The target is a bacterial rRNA small subunit methyltransferase F RNA-binding PUA-like domain-containing protein.

Target sequence: MLVSVSLPEQQAVLEYWSTRFGVPSTALAGLRFLVRGKNFWAITELTGLEEPLAVLKVEAAGLPFLRKRRGVWKPTTAALLLLGDTVTKNVIDLSEETVDPFLRGKTLPGPFPVEGGYVAVRYEEKMLGCALLGKAGLKSQLPRAWVETLLSGRPGMDEDV

Starting minibinder sequence: RKVVIRLFEEGGRGRLEVEEDGPPLDPRKDRVLRRLIARMRRAADRMPPDALIQNMIIRDDDR

Predicted complex (target, then binder):
């Protein structure tokens, strides 16, 4: 079940967001991180959470935030959306020409001026979420439901109803 | 036992909904649960609905 992160885990979470994405620790202030295995969640800090977390079997709480995947860390799209403009490193700005292919799951060829691995993508200064930059190019990691929401909000996108 | 606590927006404010299914918790655990729900409800009344406690799922009959 979910438990509060240890102090080393807390430091590792803060350091990951700062080092990988340029997110200052102040942007993460007021959050409590919870963990089960390789999955991290964030909730707004509440007084008196220690007893409920110790006594009750909490399976899920708050926002999925970070995942450990075979020696690498993966941000969730939900976390990137929450953090928004505080994400200043390893961000790719998509163009009008590339956003629709990206949303439909096409691999965008490079080069991109960011470090390889999990990165953030934006369009028109709005955070879209997580993508993976590999040798073949950039590929969406956006949840399907989020993609459907984004596509339904675009003019002339009527083909997938 | 499964308890789902949801925080969502209604009219620009946080609203807390609690859904419970299955056999009751033992009295000690139930008291802790009720105290938590009360605390979350008070926090929701004072905070906007974009607070990160959007749901909490508690299960007590599975390991």
């Amino acid at each position: 079940m979910l438990v509060s992160v240890s102090l080393p885990e807390q430091q590792a979470v803060l350091e990951y967001w700062s080092t990988r994405f340029g997110v200052p620790s102040t942007a993460l202030a007021g959050l409590r991180f919870l963990v089960r295995g390789k999955n991290f969640w964030a909730i707004t800090e509440l007084t008196g959470l220690e007893e409920p977390l110790a006594v009750l079997k909490v399976e899920a709480a708050g926002l999925p935030f970070l995942r450990k995947r075979r020696g690498v860390w993966k941000p969730t799209t939900a976390a990137l959306l929450l953090l928004g403009d505080t994400v200043t490193k390893n961000v790719i700005d998509l163009s009008e020409e590339t956003v629709d292919p990206f949303l439909r799951g096409k691999t965008l060829p490079g080069p991109f001026p960011v470090e390889g691995g999990y990165v953030a993508v934006r369009y028109e200064e709005k955070m879209l979420g997580c993508a993976l930059l590999g040798k073949a190019g950039l590929k969406s990691q956006l949840p399907r439901a989020w993609v459907e929401t984004l596509l339904s909000g675009r003019p002339g996108m009527d083909e997938d109803v | 036992r499964k308890v789902v606590i949801r925080l969502f927006e209604e009219g620009g404010r946080g609203r807390l909904e609690v859904e419970e299914d299955g056999p009751p918790l033992d009295p000690r655990k139930d008291r802790v649960l009720r105290r938590l729900i009360a605390r979350m409800r008070r926090a929701a009344d004072r905070m906007p609905p974009d607070a990160l406690i959007q749901n909490m799922i508690i299960r007590d009959d599975d390991r």

All structures and binding outcomes here are computed predictions, and none comes from an assay.

The binder is modified through Ile53→Glu + Ile58→Asp + Arg59→Ala, and its predicted affinity falls sharply. No reliable pose emerges, and the starting design remains the incumbent. In its third strand, Ile58 packs against target Leu56 and Arg59 forms a salt bridge with target Glu59, while loop residue Ile53 grazes the target. Trading two hydrophobic side chains for acids while removing the bridge plausibly undermines docking.

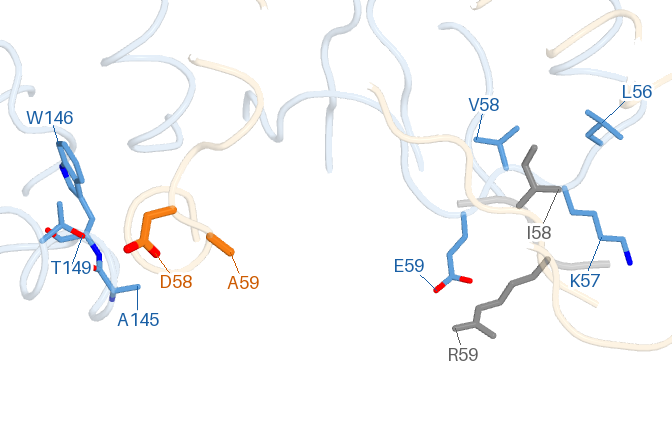
Ile58→Asp + Arg59→Ala overlaid on the earlier pose near target Leu56 and Glu59, with old side chains gray, new ones orange and target residues blue. In every panel, a dashed line is a polar contact in that particular model; the description keeps to bonds found in a majority of the models.

Leu36→Phe + Asp60→Gln gives a weaker predicted binder and is dropped. On the binder's helix, Phe36 keeps leucine's contact with target Pro52 and adds target Leu49, while strand position 60 loses a faint contact with target Lys57. The contacts do not clearly explain the decline.

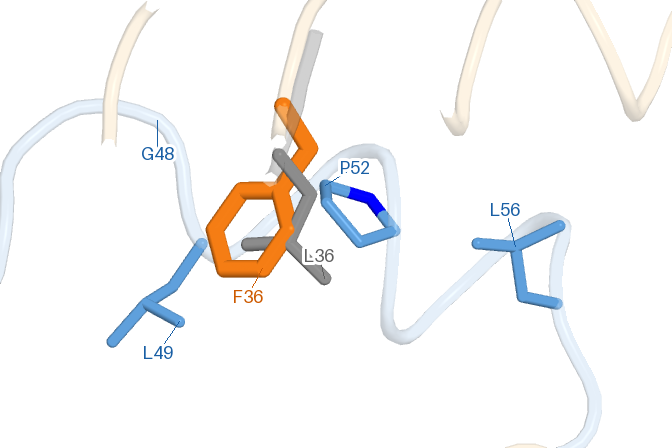
Leu36→Phe beside target Leu49 and Pro52.

Should the binder carry Arg28→Gly + Ile58→Phe, its affinity is expected to fall, so the incumbent stands. Phe58 reaches target Val58 as well as Leu56, but binder Met56 loses that same valine, suggesting that the ring displaces a neighbor. Gly28 gives up a marginal contact with target Val55 and may also loosen the helix.

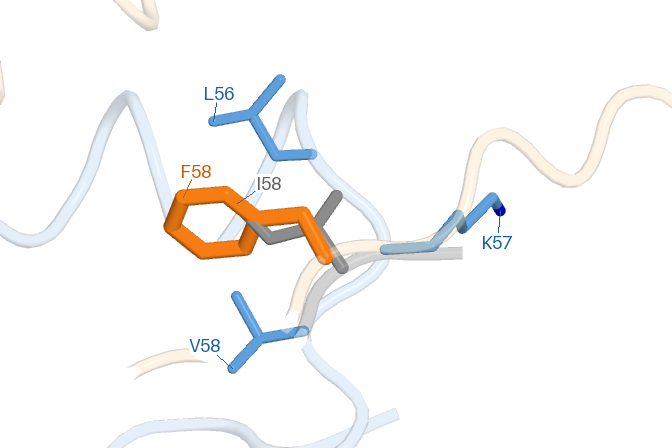
Ile58→Phe beside target Leu56 and Val58.

For Arg28→Met + Leu36→Asp + Arg59→Pro, the predicted change in binding is a large decrease. The mutant has no dependable pose and is discarded. Aspartate puts a charge where leucine covered target Pro52, and proline lacks the amide hydrogen used in strand pairing, where Arg59 bonded to the backbone of target Lys57. Either could outweigh the change at peripheral position 28.

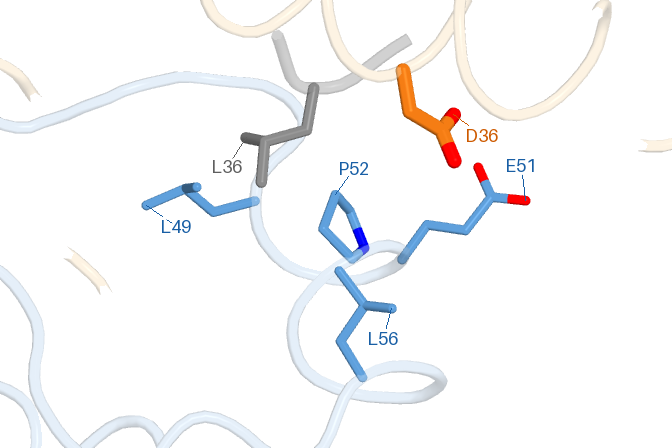
Leu36→Asp near target Leu49 and Pro52.

Relative to the incumbent, Lys29→Gly + Ile58→Glu seems to strongly disfavor complex formation in the model. No convincing pose is found, and neither mutation is kept. Binder Lys29, on the helix, and Ile58 both packed against target Leu56, so the pair probably strips nonpolar cover from that leucine.

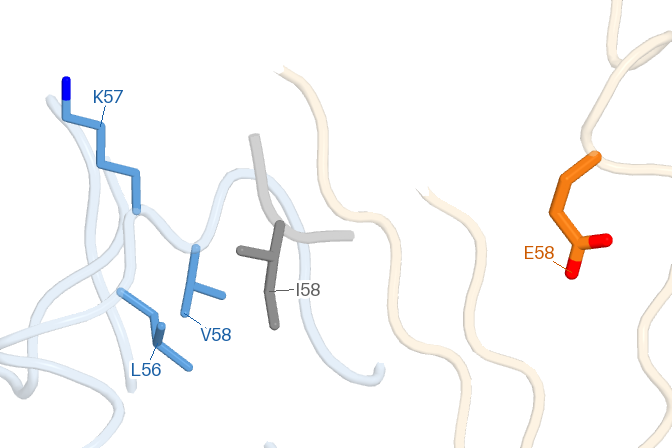
Ile58→Glu overlaid on the earlier pose near target Leu56, Lys57 and Val58.

With Glu9→Ala + Asp26→Ser + Ala43→Leu, the predicted outcome is a gain of affinity, and this mutant becomes the incumbent. Helix residue Ala43 only brushed target Leu46, whereas leucine packs against both Leu46 and Thr44. Binder positions 9 and 26 make no lasting target contact, but removing two acids could also matter.

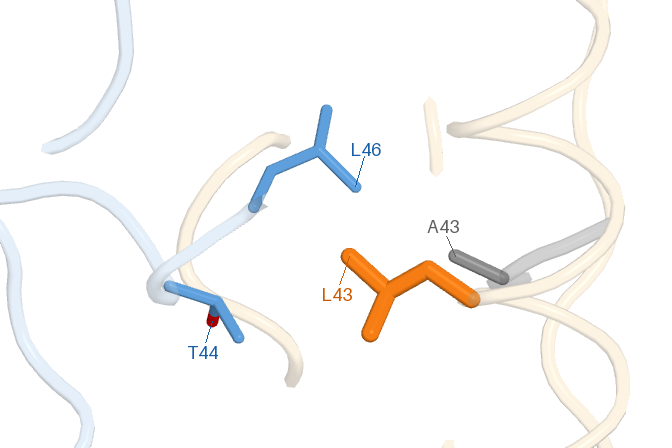
Ala43→Leu beside target Thr44 and Leu46.

The binder next receives Glu17→Arg + Asp30→Glu, and its predicted affinity rises, so both are carried forward. Neither position, on the second strand and the helix respectively, steadily touches the target. The effect may be indirect: binder Gln54 now packs against target Ile43 and hydrogen-bonds to the backbone of target Thr44.

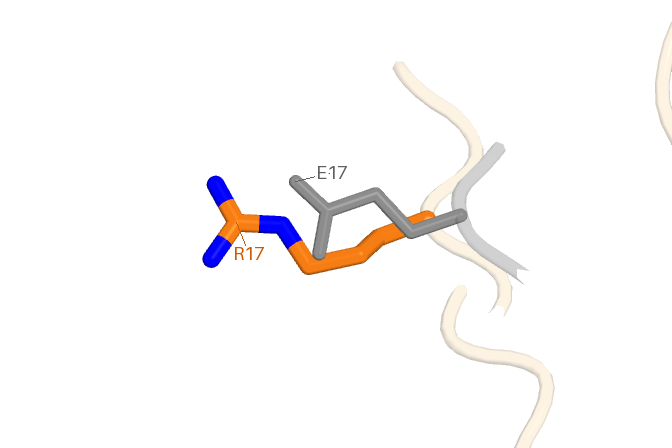
Glu17→Arg, with no target residue near enough to draw.

Gln54→Leu yields a better predicted binder and a new incumbent. This loop position gives up its packing on target Ile43 and its hydrogen bonds to target Thr44, which leucine merely skims. Neighboring binder Asn55, however, gains packing and a further hydrogen bond with target Gly62, suggesting that the loop settles more favorably.

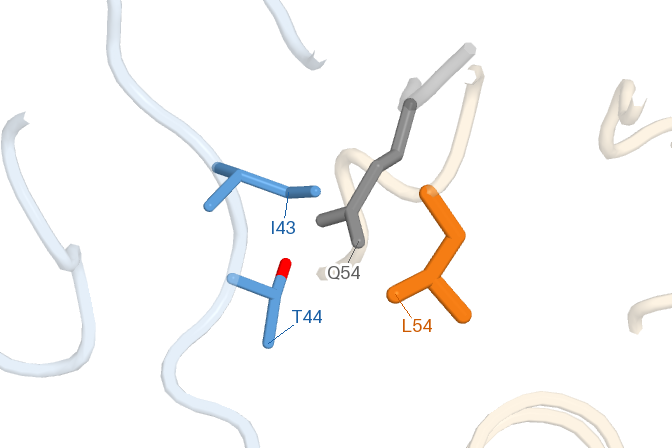
Gln54→Leu near target Ile43 and Thr44.

If the binder carries Arg1→Met + Glu19→Asp, its affinity is expected to hold steady, and the incumbent is retained. These positions lie on the first two strands and make no stable target contact before or after.

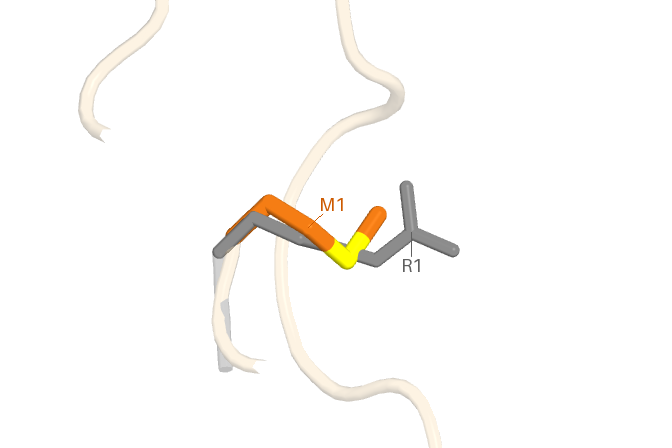
Arg1→Met, with no target residue within drawing range.

The computed change for Leu36→Phe + Ile58→Met is a large decrease in binding, and the pair is rejected. Phe36 again adds target Leu49, and Met58 touches target Lys57 as well as Leu56. Yet binder Leu43 and Leu52 both lose target Thr44, and binder Ile57 stops packing on target Glu59. The new side chains may gain local contacts at the expense of overall fit.

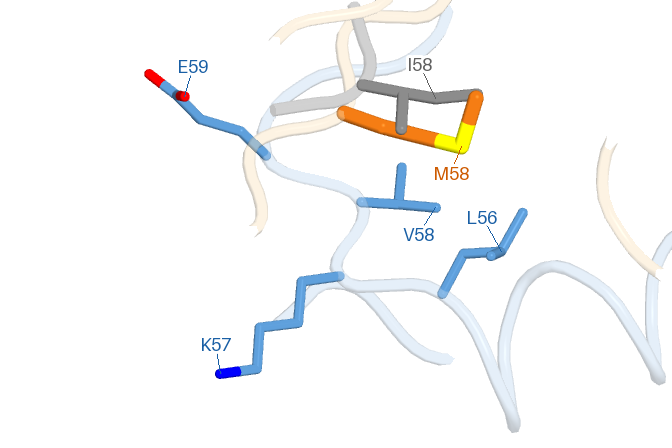
Ile58→Met beside target Leu56 and Lys57.

Against the incumbent, Ile58→Val seems to leave modelled complex formation unaffected and is not adopted. Valine only lightly touches target Leu56 through Glu59, while binder Arg59 gains packing on that glutamate. Like isoleucine, valine is nonpolar and β-branched, which may preserve the strand's shape.

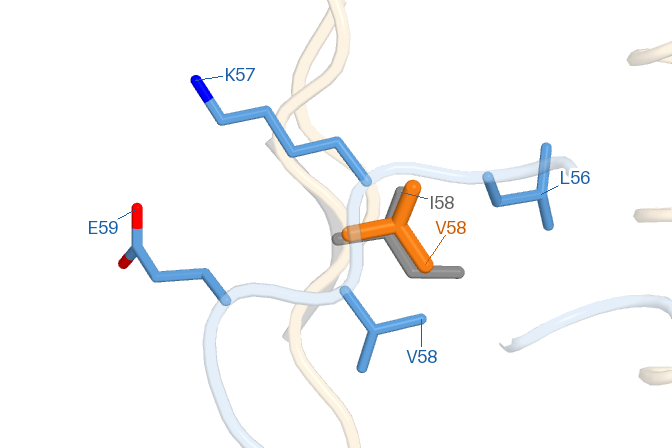
Ile58→Val beside target Leu56, Lys57, Val58 and Glu59.

For Leu36→Met + Leu52→Tyr + Arg59→Tyr, the prediction is a loss of affinity, leaving the incumbent in place. Met36 still covers target Pro52, but loop residue Tyr52 barely reaches target Thr44, on which leucine packed. Tyr59 keeps the backbone pairing and replaces the salt bridge to target Glu59 with packing. Binder Leu43 and Ile57 also lose contacts, suggesting a poorer fit without singling out one mutation.

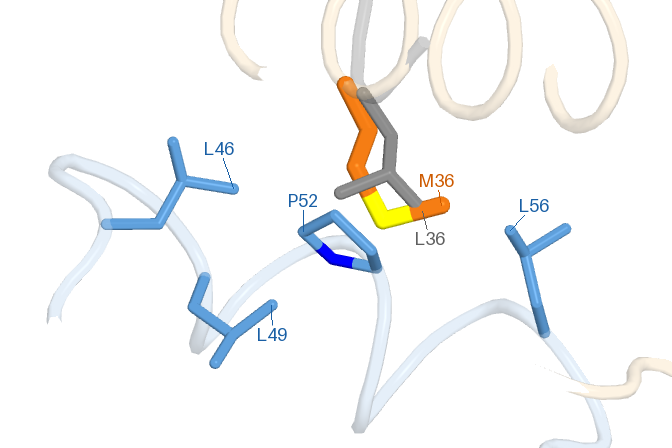
Leu36→Met beside target Leu49 and Pro52.

The binder is altered through Leu43→Ala, and its predicted affinity holds steady, so the incumbent keeps leucine. The reversion removes packing on target Thr44 and nearly all contact with target Leu46. That packing appears dispensable here, which cautions against crediting the earlier gain to Leu43 alone.

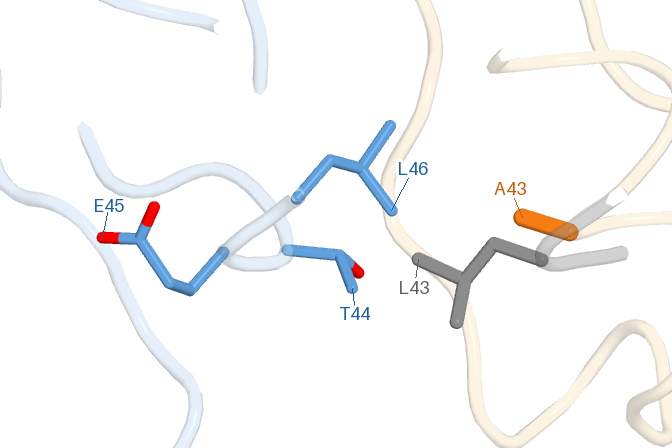
Leu43→Ala near target Thr44 and Leu46.

Arg35→Glu brings no appreciable change in predicted binding and is not kept. The helix loses its salt bridge to target Glu51, and binder Leu43 slips off target Thr44. Tolerance of a charge reversal suggests that this bridge contributes little, perhaps because water competes for it.

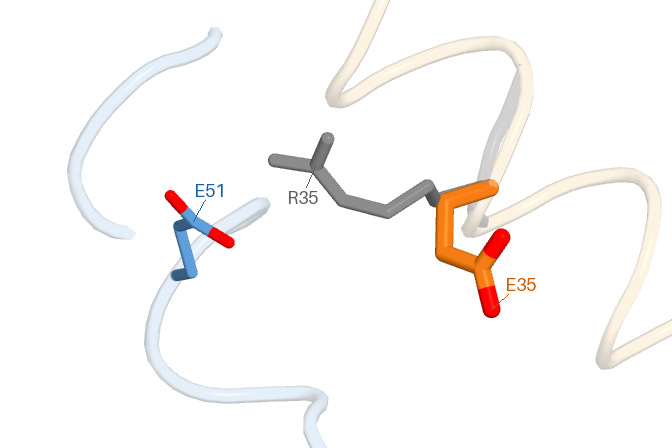
Arg35→Glu near target Glu51.

Should the binder carry Arg28→Val + Leu43→Met + Arg59→Asp, its affinity is expected to stay level, and the incumbent remains. Met43 reproduces leucine's contacts, and binder Lys29 gains target Val55 as position 28 leaves it. Asp59 loses the salt bridge to target Glu59 but still pairs with the backbone of target Lys57, so the main chain probably matters more here than the charge.

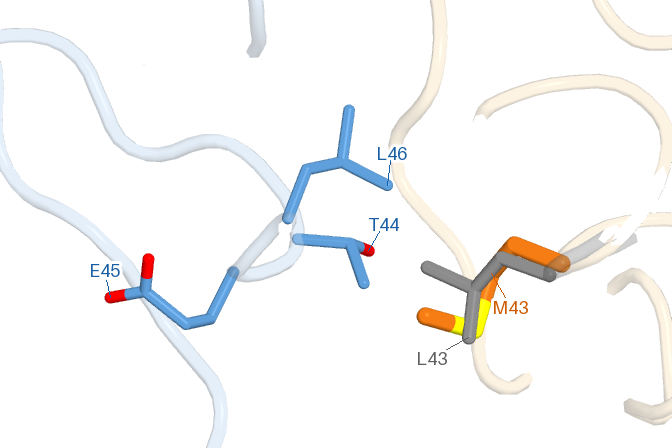
Leu43→Met beside target Thr44 and Leu46.

The predicted change for Arg28→Glu + Ile53→Pro is a decrease in binding, and both are dropped. In the incumbent, Ile53 nestles against target Ile43, Gly62, Leu63 and Leu82, with its backbone bonded to target Thr44. Proline keeps these contacts and adds target Leu31, but binder Asn55 loses its packing and extra hydrogen bond at Gly62. A stiffer loop may be responsible, though Glu28, which loses a light contact with target Val55, cannot be excluded.

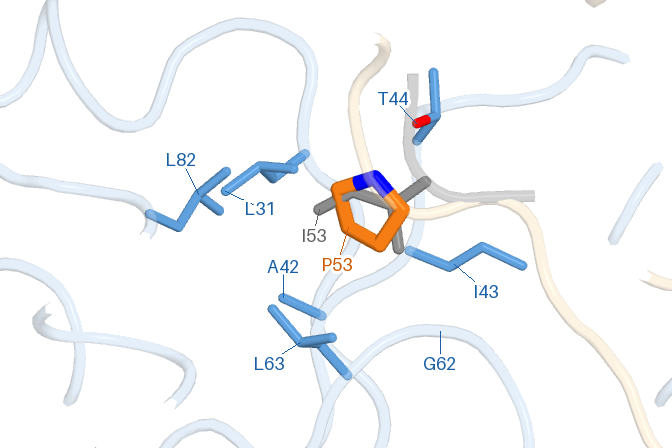
Ile53→Pro among target Leu31, Ile43, Thr44, Gly62, Leu63 and Leu82.

Compared with the incumbent, Asp21→Glu + Met56→Ile seems to leave predicted complex formation unchanged and is set aside. Binder position 21 has no steady target contact. On the third strand, Ile56 keeps target Ala61 and exchanges target Val58 for Ile43, apparently an even hydrophobic trade.

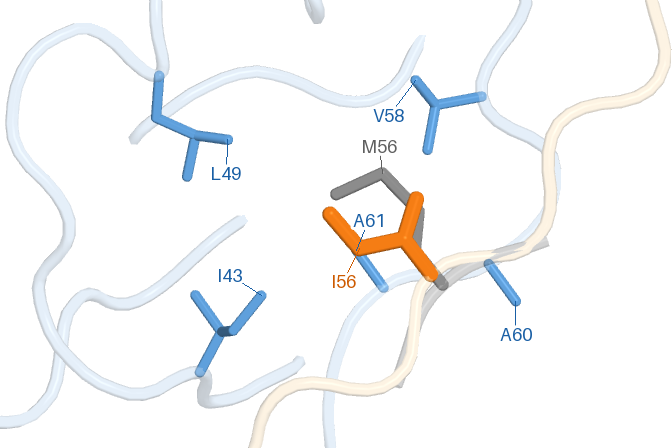
Met56→Ile near target Ile43, Val58 and Ala61.

With Leu43→Glu + Arg59→His + Asp60→Asn, the predicted outcome is a loss of affinity, and the incumbent stands. Glu43 retains target Leu46 but not Thr44, and His59 replaces the salt bridge to target Glu59 with a hydrogen bond and packing. Asn60 loses aspartate's packing and hydrogen bond with target Lys57. Since positions 43 and 59 tolerate other substitutions, this loss is a plausible cause, as is placing an acid against a leucine.

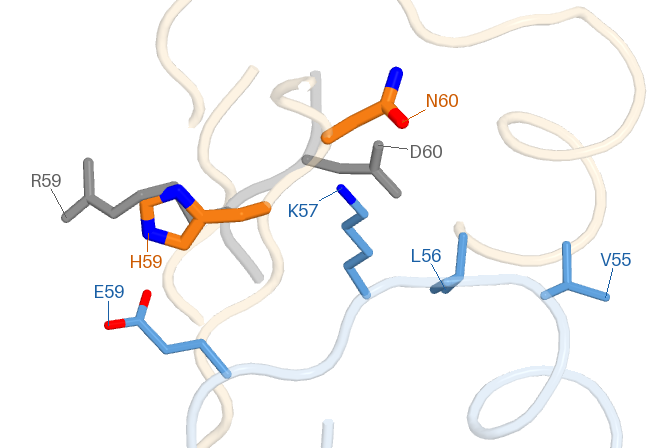
Arg59→His + Asp60→Asn near target Lys57 and Glu59.

The binder is modified through Ile58→Ala + Asp60→Leu, and its predicted affinity falls steeply, so neither is retained. Ala58 touches target Val58 instead of Leu56. Leu60 takes up contact with Leu56 but abandons target Lys57, and binder Ile57 loses packing on target Glu59. The strand probably sits less securely as a result.

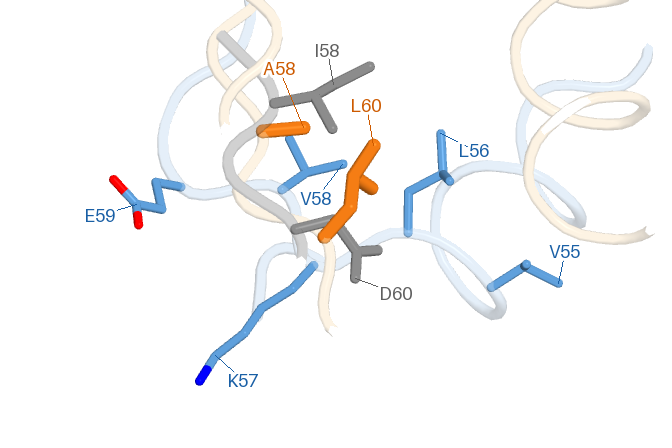
Ile58→Ala + Asp60→Leu near target Leu56, Lys57 and Val58.

The best design overall carries Glu9→Ala + Glu17→Arg + Asp26→Ser + Asp30→Glu + Ala43→Leu + Gln54→Leu. It is predicted to bind far better than the starting design, with a confidently modelled interface.

Final sequence: RKVVIRLFAEGGRGRLRVEEDGPPLSPRKERVLRRLIARMRRLADRMPPDALILNMIIRDDDR

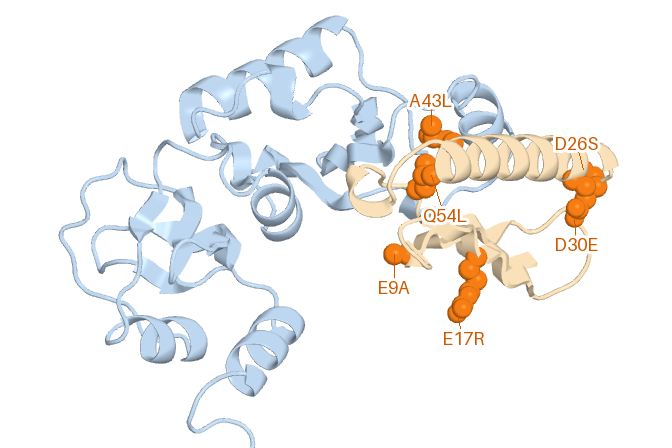
The final complex, with the target pale blue, the binder pale orange and side chains that differ from the start as orange spheres.

Against this target, the predictions favor a binder whose residues 55, 57 and 59 pair through the backbone with the target stretch from Lys57 to Gly62. They favor nonpolar cover for target Pro52 and Leu56, supplied by binder Val32, Leu33, Leu36, Ile58 and the aliphatic part of Lys29. Position 58 does best with isoleucine or valine, and position 56 accepts methionine or isoleucine. In the binder's loop, the preferred arrangement has Ile53 against target Ile43, Leu63 and Leu82, leucines at 52 and 54, and Asn55 bonded to target Gly62. Binder Asp60 beside target Lys57 appears worth keeping, whereas the salt bridges from Arg35 and Arg59 and a large side chain at 43 appear optional.

The predictions disfavor acids at the binder's hydrophobic contact positions, proline at 53 or 59, phenylalanine at 36, and phenylalanine, methionine or alanine at 58, although each appears only alongside other mutations. Extra contacts at one residue are not enough: the predictions favor side chains that also let their neighbors stay seated on the target.